The target is a putative esterase from Bdellovibrionales: MFIHRHKVQFYETDLMGIVHHSNYLRFYEEARVAWAHAHGLLDYQKPGSASHFAVYETQVKHMKPTFFGDDLEIEVQARCEGNRLVFQYRLHGRGNEVCSVAKTVHVPLGLDLKLLRFPADMKAIVNKELEKEAWIETWL

The starting binder is an antibody Fv, its heavy (H:) and light (L:) chains each numbered sequentially: VH: EVQLVESGGGLVQPGGSLRLSCAASGFTIRSYEMHWVRQAPGKGLEWVARINPRSGSTNYADSVKGRFTISADTSKNTAYLQMNSLRAEDTAVYYCARSSDYSPDDAMAYWGQGTLVTVSS VL: DIQMTQSPSSLSASVGDRVTITCRASQDVYKYLAWYQQKPGKAPKLLIYSANKLQSGVPSRFSGSGSGTDFTLTISSLQPEDFATYYCQQDFGKGVTFGQGTKVEIK

Computed backbone of the complex, before any changes:
């Protein structure tokens, strides 16, 4: 299971020190980018590479608040669904409590913004991870 | 400081059982994959099993499937290897290891000192 | 099952020599390859992860290269403390496999 860590910054919070709901989208983006980087799937030097997936859909549930200074742990899983790359996320806050869960759906785009076929090496790596840790159906 | 300390090795007869323990300190095992790797005397390294302590997901080498069980107790920060139906070829030093990072960079950055298991009549 | 084959099985070298060890996988393991050093009576020590990334605290004379099926560990200038056995390891599949090892001895 890939885990991304984030320490909550002051500017991410309101006057009560509670993280604004919009910042969870940034936390989840950082988590999937870290996942892609660790797998060698994020190649900034390859224009038009499959690392340029566009977000098609985002779903987020906010169940418990997180606070300034918290050390968040974000679990990340990826799955292929046809020509789409799907991420799911489970965010832990204080006391290892689950505070938020999310799902993002992405589509591969070329430099001309046209839909591409799903890259074979991305599919192989995503499937490798799912053989180690099966997709968990209970997060969303 | 990250530390892993194995215990539970010893002499056992063929067909017997042993339980190895790997006590972890300096990190929480819940956040990392844990491995067992063995090395028979004068031989190379052989991976035995891995566990994700957070999910309980496990994988085993074919040579030990059905005989060995890896487990973790996150409240005790300890991983275990239950070895059943032991054979002479299971004689080895057994190392506990932690991944260097989460799944994608799953090289084994931290190792214990090893514990010797001898299976002999 | 992904087989890992190291070459050579052993070599003799002098301090200051450039040493190259190769590892071949039976199928594509992308960049999911690590290199370890082991001295007699000691646990293995991680040198290289993700094919070419140097582990923290490892001297820069160690480097890794390759991807897919063919990988190389290079020691640019062998030091007295580098006489050891070296192992490659893949973790692309759900199972992990090591190469058979390469012993580097003093000439």
């Amino acid at each position: 299971m890939f885990i991304h860590r984030h320490k909550v910054q002051f500017y991410e919070t309101d006057l009560m020190g509670i993280v604004h709901h919009s910042n969870y989208l940034r936390f989840y983006e950082e988590a999937r980018v870290a996942w892609a980087h660790a797998h060698g799937l994020l190649d900034y030097q390859k224009p038009g590479s499959a690392s340029h997936f566009a977000v098609y859909e985002t779903q987020v549930k906010h169940m418990k608040p997180t606070f300034f200074g918290d050390d968040l742990e974000i679990e990340v899983q990826a799955r292929c669904e046809g020509n789409r790359l799907v991420f799911q996320y489970r965010l832990h806050g204080r006391g290892n409590e689950v505070c938020s869960v999310a799902k993002t759906v992405h589509v591969p785009l070329g430099l001309d913004l046209k839909l591409l076929r799903f890259p074979a090496d991305m599919k192989a790596i995503v499937n490798k991870e799912l053989e180690k840790e099966a997709w968990i159906e209970t997060w969303l | 400081e990250v530390q892993l300390v194995e215990s539970g090795g010893g002499l056992v007869q063929p067909g017997g059982s042993l339980r190895l323990s790997c006590a972890a300190s300096g990190f929480t095992i819940r956040s990392y994959e844990m491995h067992w790797v063995r090395q028979a005397p004068g031989k190379g390294l052989e991976w035995v099993a891995r566990i994700n302590p957070r999910s309980g997901s496990t994988n085993y080498a074919d040579s030990v499937k059905g005989r060995f069980t890896i487990s973790a107790d996150t409240s005790k920060n300890t991983a275990y290897l239950q070895m059943n139906s032991l054979r002479a070829e299971d004689t080895a030093v057994y190392y506990c290891a932690r991944s260097s990072d989460y799944s994608p960079d799953d090289a084994m950055a931290y190792w214990g000192q090893g514990t010797l298991v001898t299976v002999s009549s | 099952d992904i087989q890992m084959t190291q070459s050579p099985s052993s070599l003799s070298a002098s301090v200051g020599d450039r040493v190259t060890i190769t590892c071949r996988a039976s199928q594509d393991v992308y960049k999911y390859l690590a290199w370890y050093q082991q001295k007699p009576g000691k646990a293995p020590k991680l040198l290289i992860y993700s094919a070419n990334k140097l582990q923290s605290g490892v001297p820069s004379r160690f480097s890794g290269s390759g991807s897919g099926t063919d990988f190389t560990l290079t020691i640019s200038s062998l030091q007295p403390e580098d006489f050891a056995t070296y192992y490659c390891q893949q973790d692309f599949g759900k199972g992990v496999t090591f190469g058979q090892g390469t012993k580097v001895e003093i000439k």

Nothing here is measured by experiment; structures and binding effects alike are computational predictions.

Problem 1. May I ask whether lysine in place of H:Ser57, in CDR-H2, is bad news for binding?

Solution. Yes, the prediction is very bad news. The serine hydrogen-bonds to the backbone of target Lys132, whereas the lysine variant cannot be placed reliably on the target. A long, positive side chain probably fits poorly beside another lysine. The starting design remains the baseline, the best design so far.

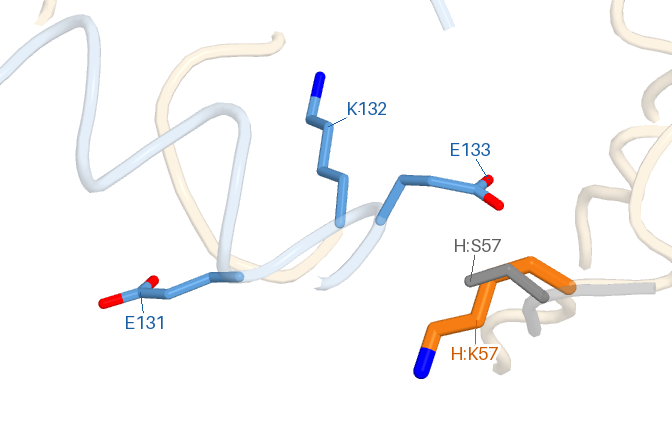
Lysine (orange) in place of H:Ser57 (gray), with target Glu131, Lys132 and Glu133 (blue). Here and below, any dashes link polar atoms that lie close in one sampled model; the text follows the consensus of the predictions, so the two can differ.

Problem 2. With glutamate in place of H:Tyr102, in CDR-H3, what is the direction of any change in binding?

Solution. Upward: predicted binding improves. Neither residue keeps a steady hold on the target, so direct contacts do not explain the gain. Elsewhere, the H:Ser31 backbone gains a hydrogen bond to target Arg5, and H:Arg54 leaves target Ile3 for His92 and Asn96, while H:Arg30 loses its bonds to target Glu73 and Asn96. H:Glu102 joins the baseline.

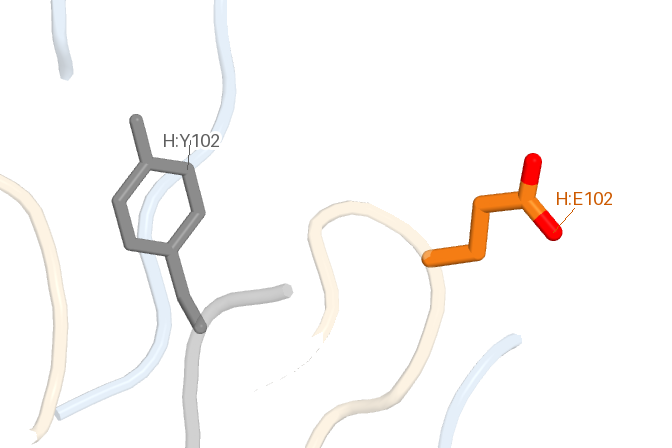
Glutamate in place of H:Tyr102, with the old binder laid onto the new pose and no target residue near enough to draw.

Problem 3. On this new baseline, in which direction does lysine in place of H:Ser57 push binding?

Solution. Steeply downward, in the model. Here the serine rests against target Glu133 as well as bonding to the Lys132 backbone, and lysine again leaves the pose uncertain. The baseline keeps serine.

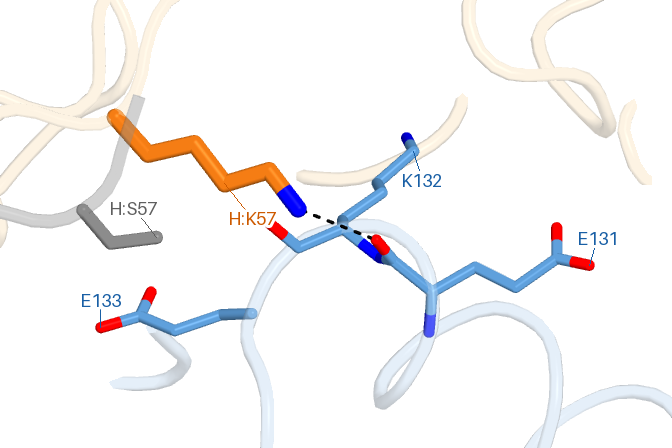
Lysine in place of H:Ser57, with target Glu131, Lys132 and Glu133.

Problem 4. What is the net effect on binding of isoleucine in place of L:Lys53 in CDR-L2, with glutamate in place of L:Phe92 and leucine in place of L:Lys94 in CDR-L3?

Solution. A large net loss is predicted. In the baseline, L:Phe92 lies against target Ala124 and Lys128, while L:Lys53 only grazes target His37, and L:Lys94 target Glu131 and Lys132. The variant has no dependable pose. Trading a ring that covers a helix for a charged group is a plausible cause, but the changes are not separated. None is kept.

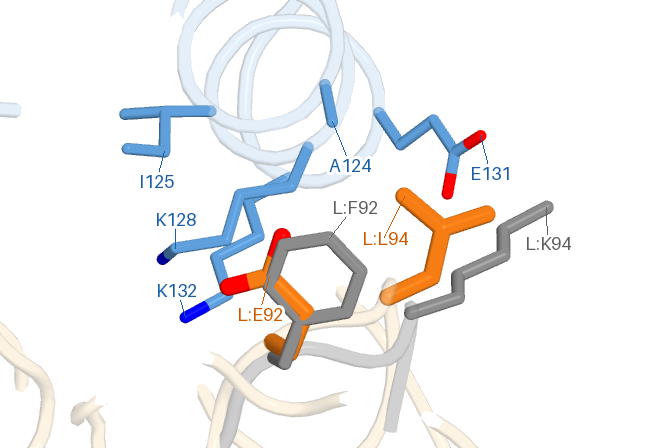
Glutamate in place of L:Phe92 and leucine in place of L:Lys94, laid onto the earlier pose, with target Ala124, Ile125, Lys128, Glu131 and Lys132.

Problem 5. Give a verdict on asparagine in place of H:Glu33 in CDR-H1, arginine in place of L:Lys53, and glutamate in place of L:Asp91 in CDR-L3: tighter, looser or the same?

Solution. Tighter, by prediction. H:Glu33 hydrogen-bonds to the backbone of target Met1 but sits near the like charge of Glu133; asparagine gives up the bond and presumably the repulsion. L:Arg53 hydrogen-bonds to the backbone of target His37 and Ala38, a helix the lysine hardly reaches. L:Glu91 keeps a backbone hydrogen bond to target Lys132 but loses the aspartate's salt bridge. The credit belongs to the group, and all three enter the baseline.

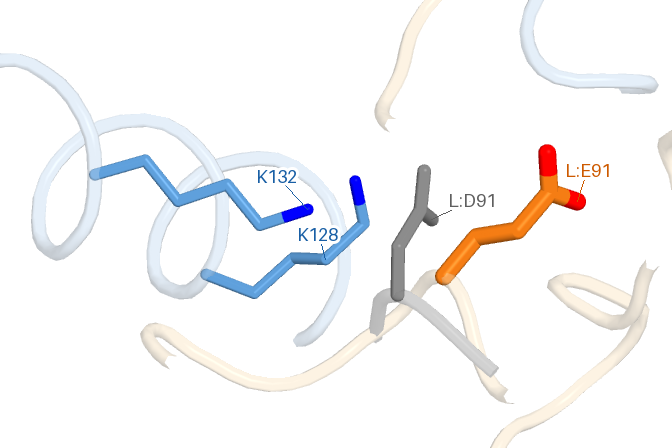
Glutamate in place of L:Asp91, with target Lys128 and Lys132.

Problem 6. With those changes on board, is lysine in place of H:Ser57 bad news for binding?

Solution. Yes, computed binding is weaker. This time there is a pose to inspect: the lysine lies against target Lys132 without the serine's hydrogen bond to its backbone. That supports the inference that a short hydrogen-bonding group suits this spot. Serine stays.

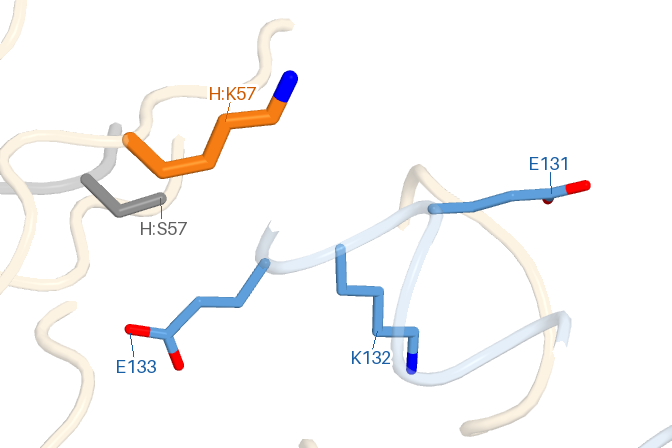
Lysine in place of H:Ser57, beside target Glu131, Lys132 and Glu133.

Problem 7. For serine in place of H:Asp106, in CDR-H3, can you indicate the direction of any change in binding?

Solution. There is none to speak of in the prediction. The aspartate forms a salt bridge with target Lys132, which serine merely brushes. The bridge may be dispensable, or offset by new contacts from H:Ser31 and H:Tyr32 to target Arg5. The baseline is unchanged.

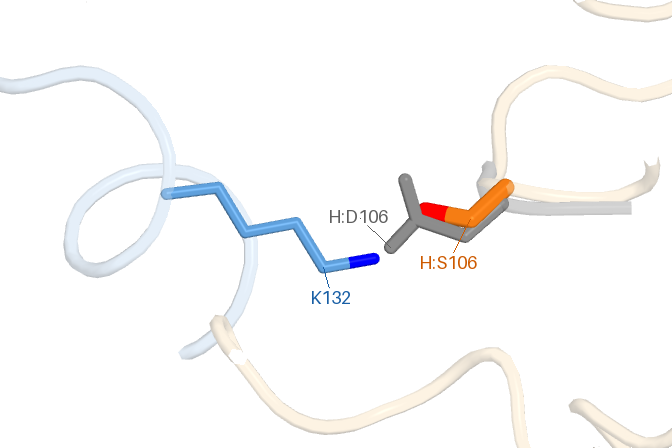
Serine in place of H:Asp106, with target Lys132.

Problem 8. In which direction does serine in place of H:Pro104, in CDR-H3, push binding?

Solution. Downward, as modelled. The proline ring nestles against target Ala38 and His39, while serine scarcely reaches Ala38. The loss of nonpolar contact, and perhaps of loop stiffness, seems to outweigh a new hydrogen bond from H:Ser57 to target Glu133. Proline stays.

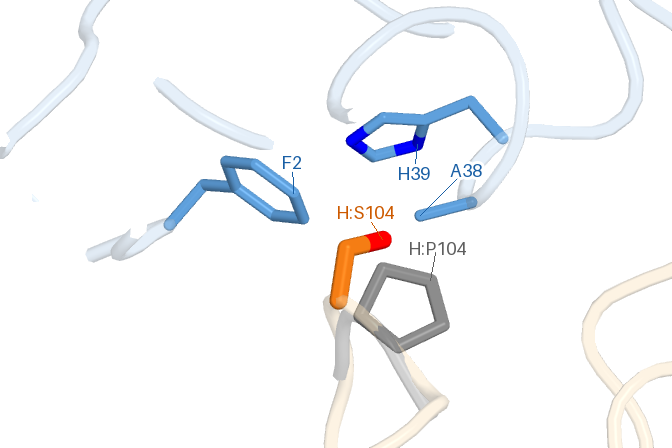
Serine in place of H:Pro104, with target Phe2, Ala38 and His39.

Problem 9. What is the net effect on binding when the baseline takes serine in place of H:Arg30, in CDR-H1?

Solution. A predicted net gain. In this baseline the arginine has a salt bridge with target Glu73 and both hydrogen-bonds to and leans on Asn96; serine only skims Asn96. Meanwhile H:Arg54 shifts its packing from target Glu75 to His92 and loses its hydrogen bond to that histidine. These contacts do not explain the gain, though immobilizing a flexible arginine and stripping its water may cost more than its bonds repay. H:Ser30 is carried forward.

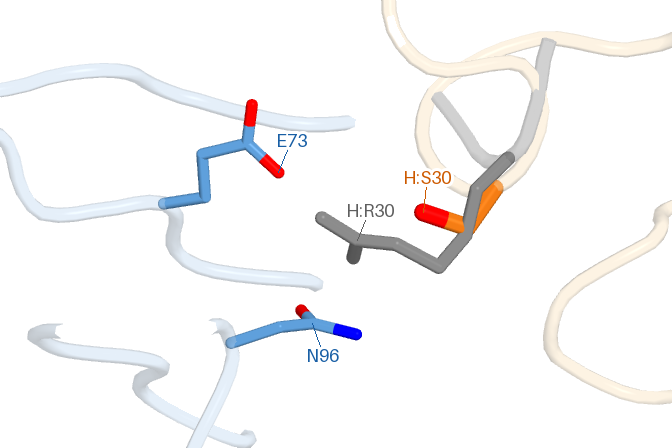
Serine in place of H:Arg30, with target Glu73 and Asn96.

Problem 10. Take glycine in place of H:Ser31 in CDR-H1, methionine in place of L:Tyr32 in CDR-L1, and arginine in place of L:Gly93 in CDR-L3: tighter, looser or the same?

Solution. Much looser, the model says. Glycine loses the serine's hydrogen bond to target Glu73, though its backbone bonds to Arg5. Methionine still touches target Lys128 but lacks the tyrosine's hydrogen bond to His39 and its contact with Ile125. Where L:Gly93 only grazes target Lys132, arginine makes a salt bridge with Glu131, while H:Arg54 loses its bridge to target Glu75. The losses apparently dominate, although no single change can be blamed. The baseline stands.

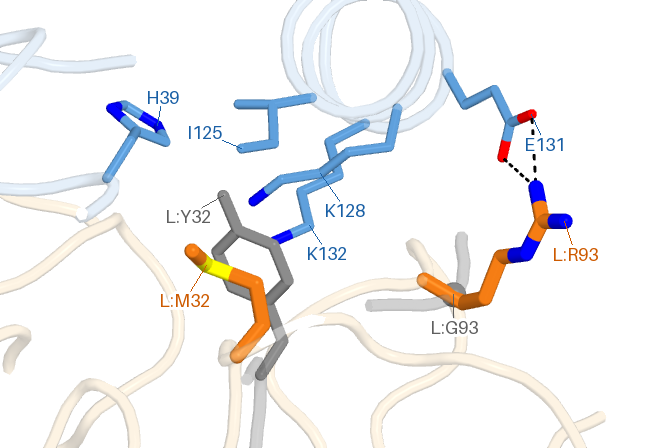
Methionine in place of L:Tyr32 and arginine in place of L:Gly93, with target His39, Ile125, Lys128, Glu131 and Lys132.

Problem 11. Would you call phenylalanine in place of L:Tyr30, in CDR-L1, bad news for binding?

Solution. No, the prediction is neither good nor bad. Either ring rests on target Asp121 and Ala124, suggesting that the hydroxyl adds little. The baseline retains tyrosine.

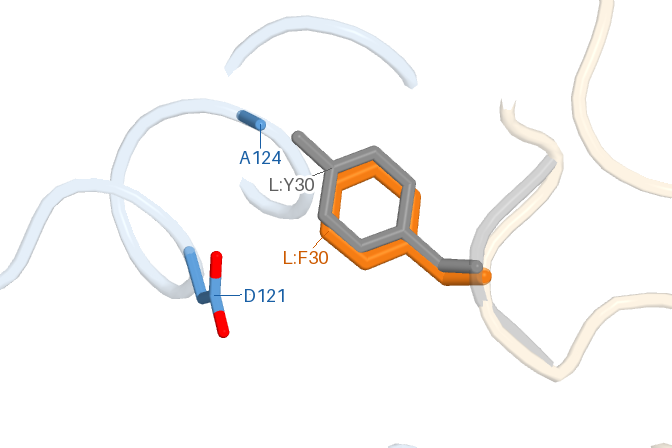
Phenylalanine in place of L:Tyr30, with target Asp121 and Ala124.

Problem 12. With glutamine in place of H:Asp105, in CDR-H3, what is the direction of any change in binding?

Solution. Downward: predicted binding deteriorates. The aspartate forms salt bridges with target Lys128 and Lys132, despite the like charge of nearby Glu129. Glutamine hydrogen-bonds to target Glu129 and Lys132 and touches His39, while L:Tyr32 shifts its packing from target Lys128 to His39. Pairing with the lysines appears to be worth more than escaping the glutamate. Aspartate stays.

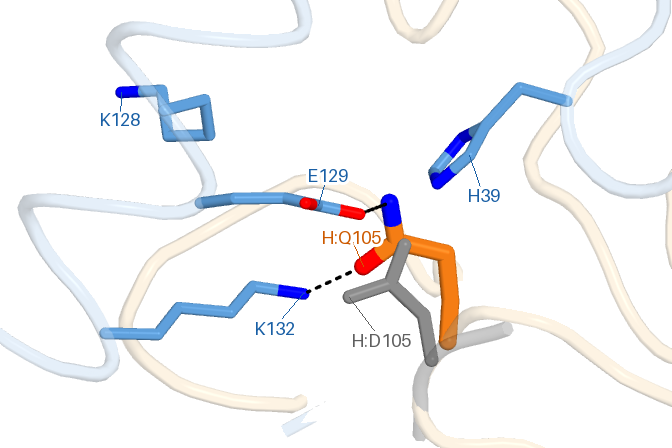
Glutamine in place of H:Asp105, with target His39, Lys128, Glu129 and Lys132.

Problem 13. In which direction does proline in place of H:Tyr32, in CDR-H1, push binding?

Solution. Nowhere much; computed binding stays put. The tyrosine's hydrogen bond to target Arg5 gives way to proline lying against Ile3. H:Ser30 takes over the bond to target Glu73 from H:Ser31, which now bonds to target Glu75 and the Met1 backbone. The loop seems to trade one set of contacts for a comparable one. The change is not kept.

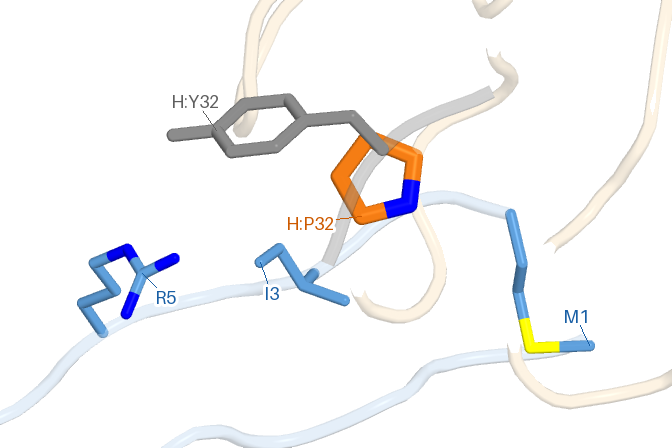
Proline in place of H:Tyr32, with target Met1, Ile3 and Arg5.

Problem 14. What is the net effect on binding of glutamate in place of H:Asn33, lysine in place of L:Arg53 and aspartate in place of L:Glu91?

Solution. A large net loss is computed. Undoing trial 5 restores the hydrogen bond from H:Glu33 to target Met1 and the salt bridge from L:Asp91 to target Lys132. It also returns a negative charge beside target Glu133 and removes the bonds to the His37 and Ala38 backbone. This reinforces the value of the group without singling out a member. The baseline holds.

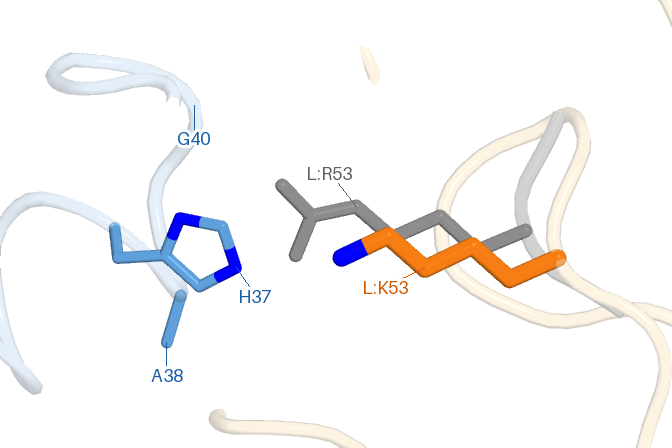
Lysine in place of L:Arg53, with target His37, Ala38 and Gly40.

The best design carries H:Ser30, H:Asn33, H:Glu102, L:Arg53 and L:Glu91. It has a confidently modelled interface and is predicted to bind far better than the start: VH: EVQLVESGGGLVQPGGSLRLSCAASGFTISSYNMHWVRQAPGKGLEWVARINPRSGSTNYADSVKGRFTISADTSKNTAYLQMNSLRAEDTAVYYCARSSDESPDDAMAYWGQGTLVTVSS VL: DIQMTQSPSSLSASVGDRVTITCRASQDVYKYLAWYQQKPGKAPKLLIYSANRLQSGVPSRFSGSGSGTDFTLTISSLQPEDFATYYCQQEFGKGVTFGQGTKVEIK

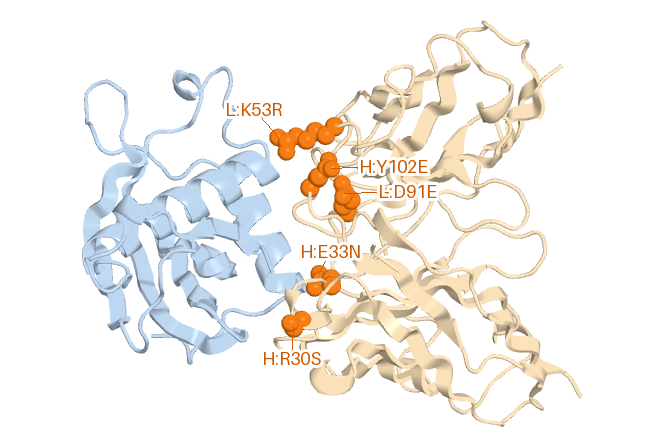
The whole final complex, with the target pale blue, the binder pale orange and side chains that differ from the start as orange spheres.

What, then, does this target want? Along its helix bearing Lys128 and Lys132, the predictions favor a negative charge at H:Asp105, while that of H:Asp106 appears dispensable. Aromatic rings cover the same helix: tyrosine or phenylalanine serves at L:30, and L:Tyr32 and L:Phe92 seem worth keeping, though they are tested only in groups. At target His37 to His39, the predictions favor the compact ring of H:Pro104 and, as part of a group with H:Asn33 and L:Glu91, the long hydrogen-bond donor L:Arg53.

Around target Lys132 and Glu133, they favor small, neutral hydrogen-bonding residues, most clearly H:Ser57, accompanied by the untested H:Asn52 and H:Ser55. H:Arg54, also untested, pairs with target Glu73 and Glu75, yet serine is preferred to arginine at H:30. Glutamate is favored at H:102 without any steady contact. The predictions argue against lysine at H:57, serine at H:104, glutamine at H:105 and possibly an acid at H:33, and against assuming that an extra salt bridge means a better binder.